The target was dephospho-CoA kinase from the Terrabacteria group.

Target sequence: MGIVIGLTGGIASGKSTVSDLFKEYNIPVVDADIVAREVVEPGEPALAGIVDAFGSDILLPDGSLDRQKLGGIIFQDQEKREILNGIVHPVVRERMTADRDRLKTGHPAVVLDIPLLFEGSQLHLVDKVVVVNVDPRIQLERLMQRNKLTEQEALDRINSQMSLADKASRADAVIDNNGSRDETRVQLEKLLLKWNIKEEA

Starting nanobody (VHH) sequence: EVQLLESGGGEVQPGGSLRLSCAASGFTVSSSDMSWYRQAPGKQREWVSHIDPEGNTEYAESVKGRFTISRDNAKNTLYLQMSSLRAEDTAVYYCARVNDDPFESGLVWGQGTLVTVKP

Predicted structure:
Amino acid sequence: MGIVIGLTGGIASGKSTVSDLFKEYNIPVVDADIVAREVVEPGEPALAGIVDAFGSDILLPDGSLDRQKLGGIIFQDQEKREILNGIVHPVVRERMTADRDRLKTGHPAVVLDIPLLFEGSQLHLVDKVVVVNVDPRIQLERLMQRNKLTEQEALDRINSQMSLADKASRADAVIDNNGSRDETRVQLEKLLLKWNIKEEA
Amino acid sequence: EVQLLESGGGEVQPGGSLRLSCAASGFTVSSSDMSWYRQAPGKQREWVSHIDPEGNTEYAESVKGRFTISRDNAKNTLYLQMSSLRAEDTAVYYCARVNDDPFESGLVWGQGTLVTVKP
Repeated sequence: MGIVIGLTGGIASGKSTVSDLFKEYNIPVVDADIVAREVVEPGEPALAGIVDAFGSDILLPDGSLDRQKLGGIIFQDQEKREILNGIVHPVVRERMTADRDRLKTGHPAVVLDIPLLFEGSQLHLVDKVVVVNVDPRIQLERLMQRNKLTEQEALDRINSQMSLADKASRADAVIDNNGSRDETRVQLEKLLLKWNIKEEA
Repeated sequence: EVQLLESGGGEVQPGGSLRLSCAASGFTVSSSDMSWYRQAPGKQREWVSHIDPEGNTEYAESVKGRFTISRDNAKNTLYLQMSSLRAEDTAVYYCARVNDDPFESGLVWGQGTLVTVKP
């Protein structure tokens, strides 16, 4: 049975770099955002539940969910947002758990890539937690450049999450993404060896 | 609309106790991931405690054994019982709710309540 690794970080920490590096080592990654899209595809029970709650007007002609229309509805209405989350979150959790359990039988490790791993108390899903960390100044600079934000706009977004310092203090391992992709890869490789996921060549 | 209103802060002697309250509206506390954070002057806001919808709790190492997070579902209110207070516990305490929908994810904060532990 493979080890289950929860992967998280903060906005602009470069978590996707580490996620891609895991895949290069043939370690499967279950992405919470991708699962959330899959569970509401045509034919899925959650889509039927959404239609029951919001009406068929939230469907495109091909039967798929009109994400922009539904997004507009819930952006303006917190009660409707809670209804949608109550339909979707249990199904996402069930699917992620099923994918995790299936993949751990065939691999030395499985990564669950969960943006709000700590904030949403999803730690029970994983065996070990890896936090992708960067210095606060680098995080701020990267976010400002990436999204063309003022300093205050970037700080507001950073402050909408648990701080990287808090996440790092609660992690089983921290991968520093301040430097090059290669420097990050070396850290990941050392971690995989430490956890007996990868053997020495 | 989601609102979080903290109360119960004040001044206390070392070793004393306080109970903070966070009255919530616009969502159900018992079905939400709820947390307490604190921010001392000149410092970054730090996580203190968490309670999930199943009632499982977690605490920062600095407060374990001294603080207890709880909720009252009938009042839709989150609590933080603080005991054995120390000078380093002086901070503004914030209630937070996880917002994890696909369009906006992160934490929603209240306005905070000040706790001062006299030296």

All structures and outcomes described here were predicted by computation, and none was verified by measurement.

## Mutant 1: Val98Tyr/Ser105Tyr

The first mutant placed two tyrosines in the binder's third complementarity-determining region (CDR3). In the starting design, Val98 rested against target Glu119 and Gly120, while Ser105 lay against target Leu116.

The pair ranked lower, and the starting design remained the running best. The mutant could not be placed reliably on the target, so its contacts were unknown. Two aromatic rings may have needed more room than the small residues they replaced, although neither mutation could be blamed individually.

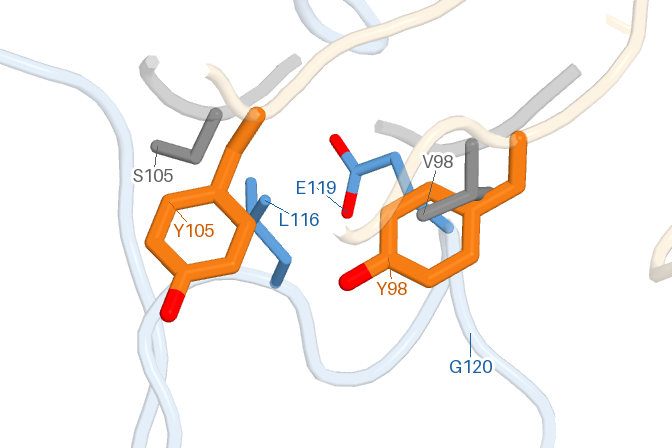
Val98Tyr/Ser105Tyr, with the old side chains in gray, the new ones in orange, and target Leu116, Glu119 and Gly120 in blue. These views use one predicted model apiece and draw its polar contacts as dashes; only those that persist from model to model count as bonds in the text.

## Mutant 2: Leu107Gln

Leu107Gln exchanged a hydrophobic CDR3 side chain for a polar one of similar size. The leucine contacted target Glu119 and Gln161, and its backbone formed a hydrogen bond with that of target Ser160.

The result was a predicted loss, and leucine was kept. No dependable bound structure emerged. Glutamine can make the same backbone bond, so the likelier cause lay in the side chain, since an amide is more costly to withdraw from water than a hydrocarbon.

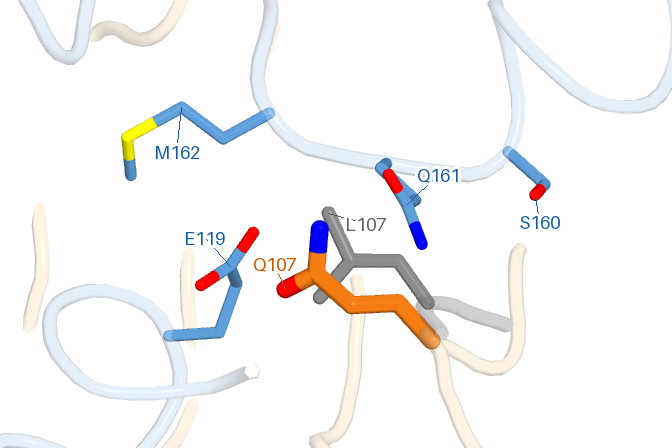
Leu107Gln beside target Glu119, Ser160, Gln161 and Met162.

## Mutant 3: Glu58Leu

In CDR2, Glu58Leu substituted a nonpolar residue for a glutamate that formed a salt bridge with target Arg170.

This mutant was predicted to bind more weakly and was set aside. Its position on the target was uncertain, but leucine cannot pair with the positive charge of arginine, which suggested that the salt bridge had been useful.

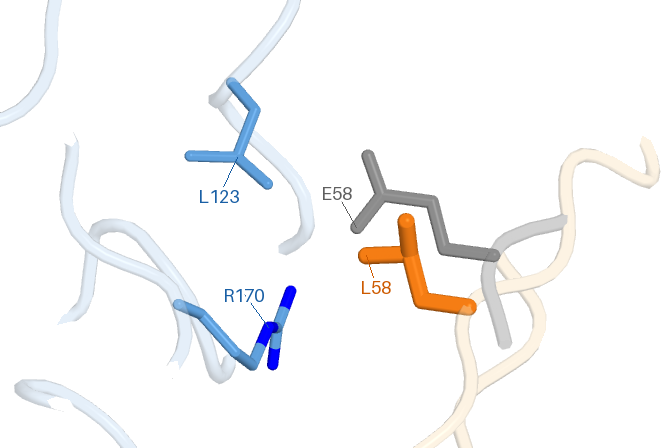
Glu58Leu with target Leu123 and Arg170.

## Mutant 4: Asn56Arg/Phe103Tyr

Asn56Arg/Phe103Tyr altered two binder loops at once. Asn56 in CDR2 had no consistent contact with the target, whereas Phe103 in CDR3 sat against target Gly71 and Ile74.

Predicted affinity increased greatly, and the double mutant became the running best. Arg56 lay against target His124 and hydrogen-bonded to it. Tyr103 contacted target Ile74 and Phe75 and formed a hydrogen bond to the backbone of target Gly71. Elsewhere, binder Glu104 gained a salt bridge with target Arg81, binder His50 met target Gly120, and binder Asp100 replaced Ser105 against target Leu116.

Arginine probably spanned a gap too wide for asparagine, while tyrosine preserved the aromatic packing and added a hydroxyl able to bond with exposed backbone. Because the mutations arrived together, their shares of the gain could not be separated.

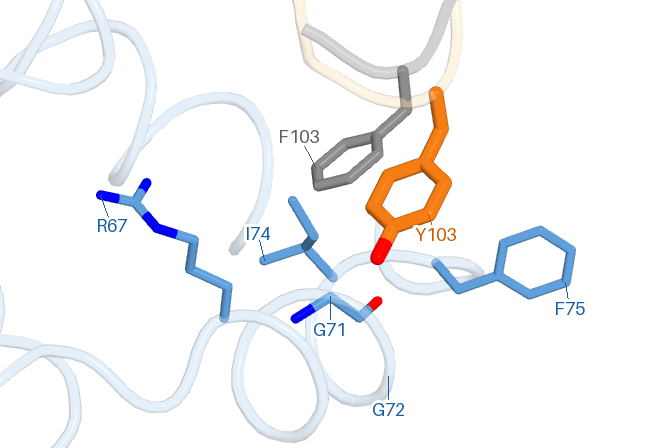
Phe103Tyr among target Arg67, Gly71, Gly72, Ile74 and Phe75.

## Mutant 5: Gly26Ser/Arg97His

This mutant combined Gly26Ser in CDR1 with Arg97His in CDR3. Gly26 only grazed target Gln78 and Glu82, and Arg97 formed a salt bridge with the same Glu82.

The ranking hardly moved, and neither mutation was carried forward. Ser26 settled against target Gln78, while His97 brushed that residue and made no salt bridge. The backbone of binder Thr28 gained a hydrogen bond to target Glu82, and binder Tyr103 traded target Phe75 for Arg67. Either the new contacts offset the missing bridge, or the bridge had contributed little.

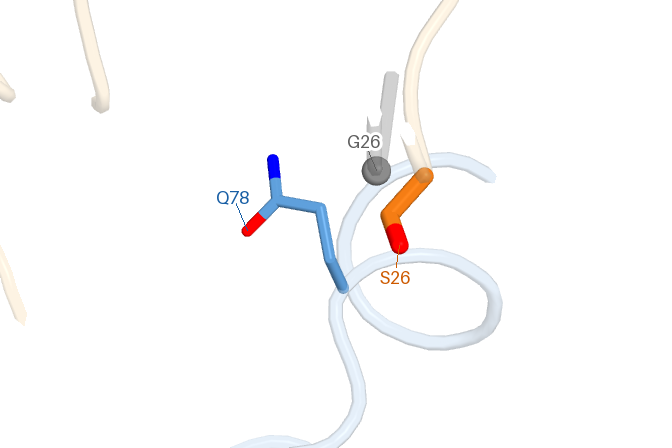
Gly26Ser next to target Gln78.

## Mutant 6: Asp33Pro

Asp33Pro put a proline into CDR1, where the aspartate had rested against target Gly120.

The mutant was predicted to bind more tightly and became the running best, which now carried Asp33Pro/Asn56Arg/Phe103Tyr. Pro33 contacted both Gly120 and Ser121 of the target, while binder His50 lost its contact with Gly120. Binder Tyr103 left target Phe75 and gained a hydrogen bond to the backbone of target Arg67.

A compact, nonpolar ring plausibly suited this close approach better than a carboxylate, particularly near the negative charge of target Glu119. Proline may also have helped by restricting the binder's backbone.

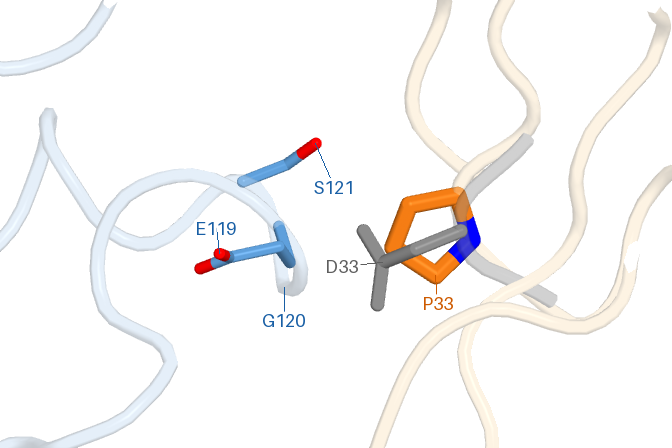
Asp33Pro with target Glu119, Gly120 and Ser121.

## Mutant 7: Pro102Ile

Pro102Ile replaced a CDR3 proline that made no lasting contact with the target.

Predicted affinity was essentially unchanged, so the running best stood. Ile102 came only into marginal contact with target Arg67 and Leu70. The loop apparently did not depend on the rigidity of this proline, and the isoleucine probably buried too little surface to matter.

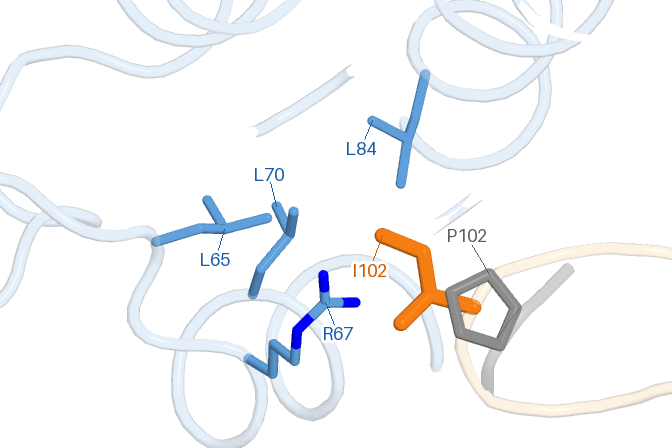
Pro102Ile with target Leu65, Arg67, Leu70 and Leu84.

## Mutant 8: Asp52Ile

Asp52Ile introduced a branched hydrophobic residue into CDR2, at a position where the aspartate lightly touched target Ser121.

A large predicted loss followed, and the mutation was dropped. No trustworthy arrangement of the complex was obtained, and the faint original contact did not explain so large an effect. Aspartate often stabilizes turns through hydrogen bonds to nearby backbone, so Asp52 may have supported the shape of CDR2.

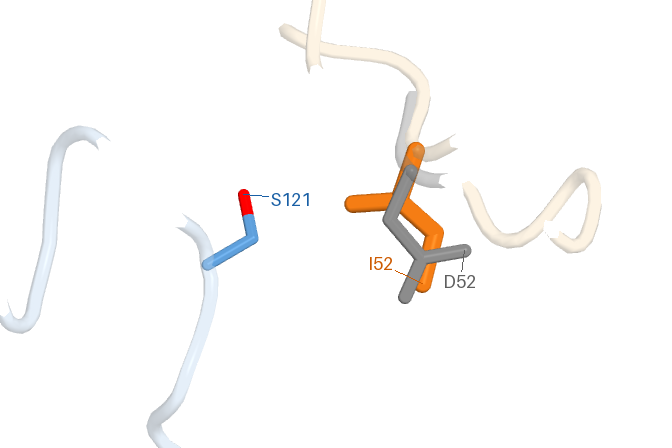
Asp52Ile near target Ser121.

## Mutant 9: Thr28Ser

Thr28Ser removed a methyl group from a CDR1 residue that had no persistent target contact in the running best.

The mutant ranked about level with the running best and was not adopted. Ser28 likewise found no regular partner, as might be expected of a conservative change outside the contact surface.

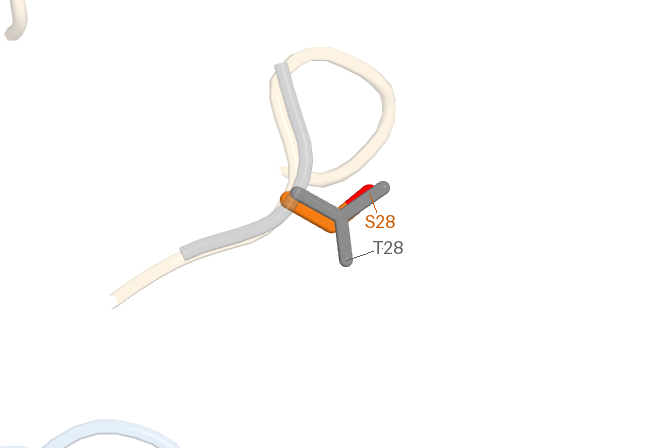
Thr28Ser, with no target residue near enough to be shown.

## Mutant 10: Gly106Lys

Gly106Lys added a long, positively charged side chain to CDR3. The glycine had only skimmed target Leu116 and Ser160.

This mutant ranked far lower, and glycine was retained. Lys106 lay against target Ser160, binder Asp100 gained packing with target His89, and binder Ser105 returned to target Leu116. However, the salt bridge between binder Glu104 and target Arg81 disappeared.

Glycine fits tight spaces and permits backbone angles that other residues disfavor, so lysine may have forced the loop into a less suitable shape. Added contacts were thus no guarantee of a predicted gain.

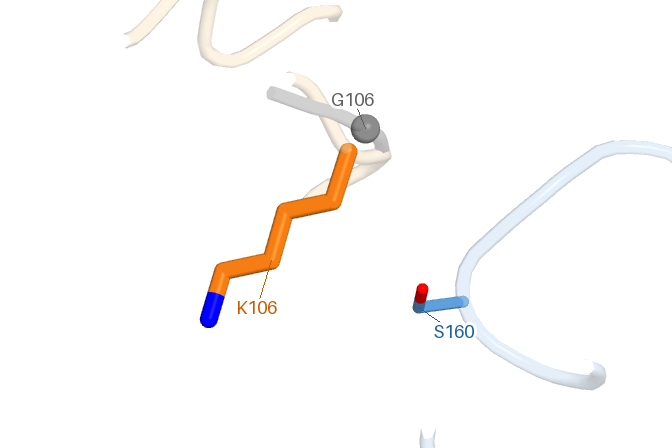
Gly106Lys beside target Ser160.

## Mutant 11: Asp100Glu/Gly106Lys

Here Asp100Glu lengthened an acidic CDR3 side chain by one carbon, in combination with Gly106Lys. Asp100 contacted target Leu116 and hydrogen-bonded through its backbone to target His89, while Gly106 lay at the fringe of target Leu116 and Ser160.

Predicted affinity decreased sharply, and the running best was kept. Glu100 contacted target Asn85 and His89, with a hydrogen bond to the latter, and Lys106 again met target Ser160. Binder Tyr103 lost its hold on target Arg67, Gly71 and Ile74, which suggested a displaced CDR3. Since Gly106Lys alone had caused a large predicted loss, this result said little about Asp100Glu.

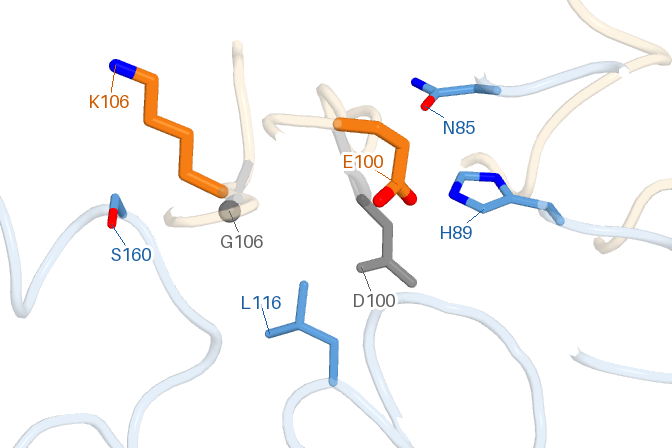
Asp100Glu/Gly106Lys with target Asn85, His89, Leu116 and Ser160.

## Mutant 12: Asp100Glu/Pro102Ile

Asp100Glu was next paired with Pro102Ile. In the running best, Asp100 engaged target His89 and Leu116, and Pro102 had no stable partner.

The combination was expected neither to help nor to hurt, and it was not carried forward. Glu100 preserved both the backbone hydrogen bond to target His89 and the contact with Leu116, while Ile102 now reached target Gly71 and Ile74. As Pro102Ile alone had also been neutral, position 100 appeared to accept either acidic residue. This pointed to the lysine as the main liability in the preceding mutant.

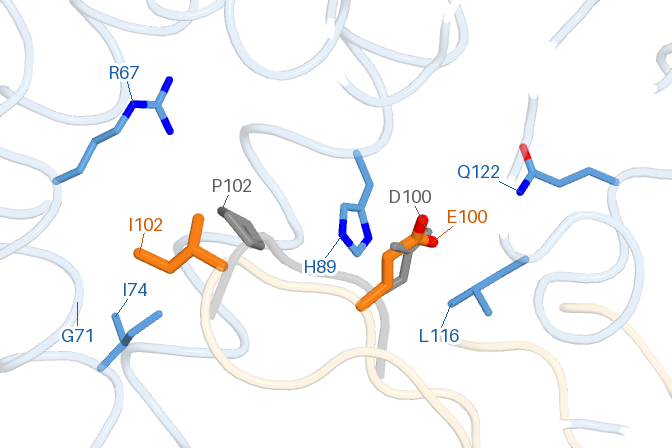
Asp100Glu/Pro102Ile among target Arg67, Gly71, Ile74, His89, Leu116 and Gln122.

## Mutant 13: Asp52Ile/Gly106Lys

Asp52Ile/Gly106Lys changed two binder residues with only glancing contacts, Asp52 with target Ser121 and Gly106 with target Leu116 and Ser160.

The mutant was predicted to bind far more weakly and was discarded. Its binding geometry could not be established. Each mutation had been strongly unfavorable alone, and nothing suggested that one compensated for the other.

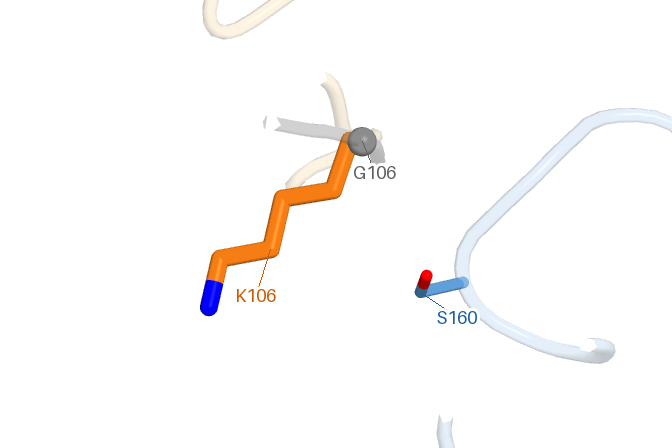
The Gly106Lys mutation of this pair, with target Ser160.

## Mutant 14: Val98Ala/Gly106Lys

Val98Ala/Gly106Lys shrank one CDR3 residue and enlarged another. Val98 sat against target Glu119, and Gly106 just reached target Leu116 and Ser160.

The outcome was a large predicted loss, which left the running best in place. Ala98 still touched target Glu119 and Lys106 contacted target Ser160, but the bridge from binder Glu104 to target Arg81 was lost, as it had been with Gly106Lys alone. The lysine was probably sufficient to explain the result, so the effect of alanine remained unresolved.

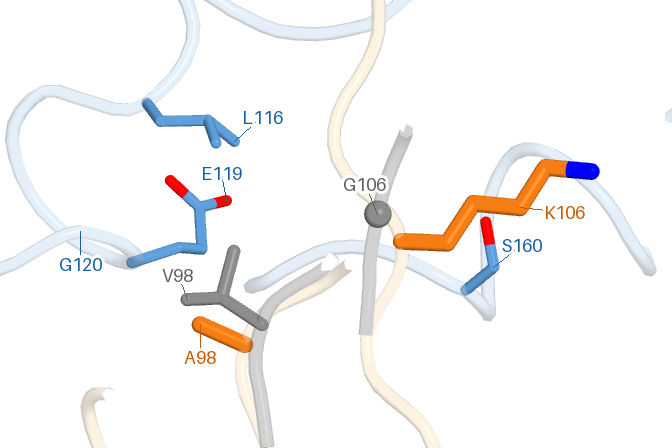
Val98Ala/Gly106Lys with target Leu116, Glu119, Gly120 and Ser160.

## Mutant 15: Phe27Asn

Phe27Asn put a small polar residue in place of a CDR1 aromatic ring that leaned against target Glu82.

The mutation was expected to hurt, and phenylalanine stayed. Asn27 made no sustained target contact. Binder Val98 gained contact with target Gly120, while binder Tyr103 regained target Phe75 but lost its hydrogen bond to the backbone of target Arg67. The ring probably supplied useful packing and may also have braced CDR1, as it often does in antibody domains.

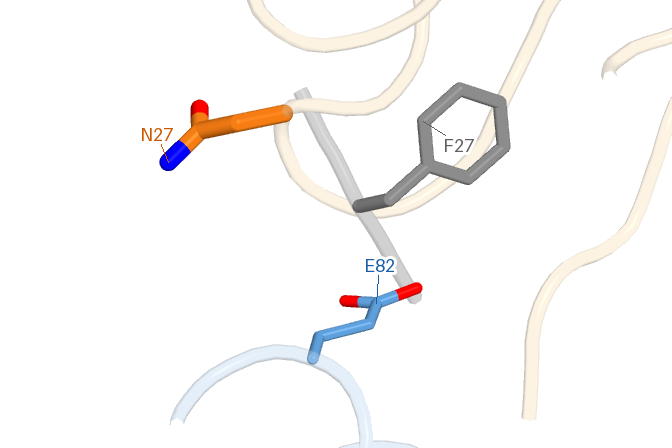
Phe27Asn near target Glu82.

## The final design and what the target favored

The best design overall was mutant 6, which carried Asp33Pro/Asn56Arg/Phe103Tyr. It ranked far higher than the starting nanobody, and its interface was predicted with confidence.

Final sequence: EVQLLESGGGEVQPGGSLRLSCAASGFTVSSSPMSWYRQAPGKQREWVSHIDPEGRTEYAESVKGRFTISRDNAKNTLYLQMSSLRAEDTAVYYCARVNDDPYESGLVWGQGTLVTVKP

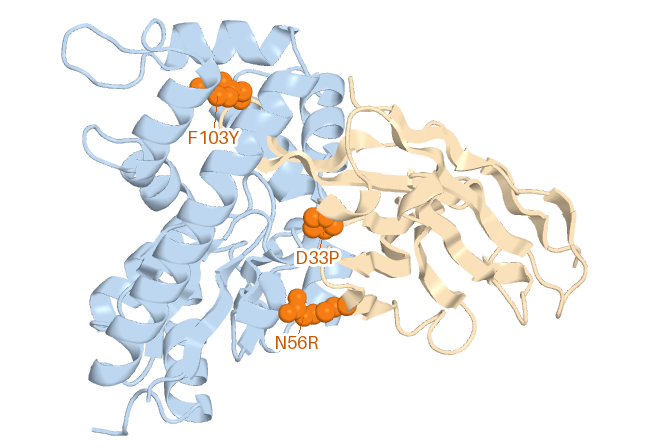
The whole final complex, with the target in pale blue, the binder in pale orange and the side chains changed by Asp33Pro/Asn56Arg/Phe103Tyr as orange spheres.

The predictions favored a compact, uncharged proline at binder position 33, against target Gly120 and Ser121. As a pair, they favored a long hydrogen-bonding arginine at 56, reaching target His124, and a tyrosine at 103, combining packing on target Gly71 and Ile74 with a hydrogen bond to the target backbone. They also favored keeping an acidic residue at 58 opposite target Arg170, a hydrophobic leucine at 107 against target Glu119 and Gln161, and an aromatic ring at 27 beside target Glu82.

Other parts of the modelled interface were never varied. Binder Asp101 and Glu104 paired with target Arg81, binder His50 bonded to target Ser121, and the binder's framework residues Tyr37 and Trp47 covered target Met162.

The substitutions tried at binder positions 26, 28, 97, 100 and 102 made little difference in the absence of Gly106Lys. The predictions argued against paired tyrosines at 98 and 105, and most strongly against isoleucine at 52 or lysine at 106. They favored preserving Asp52 and Gly106, which scarcely contacted the target but may have shaped the loops that did.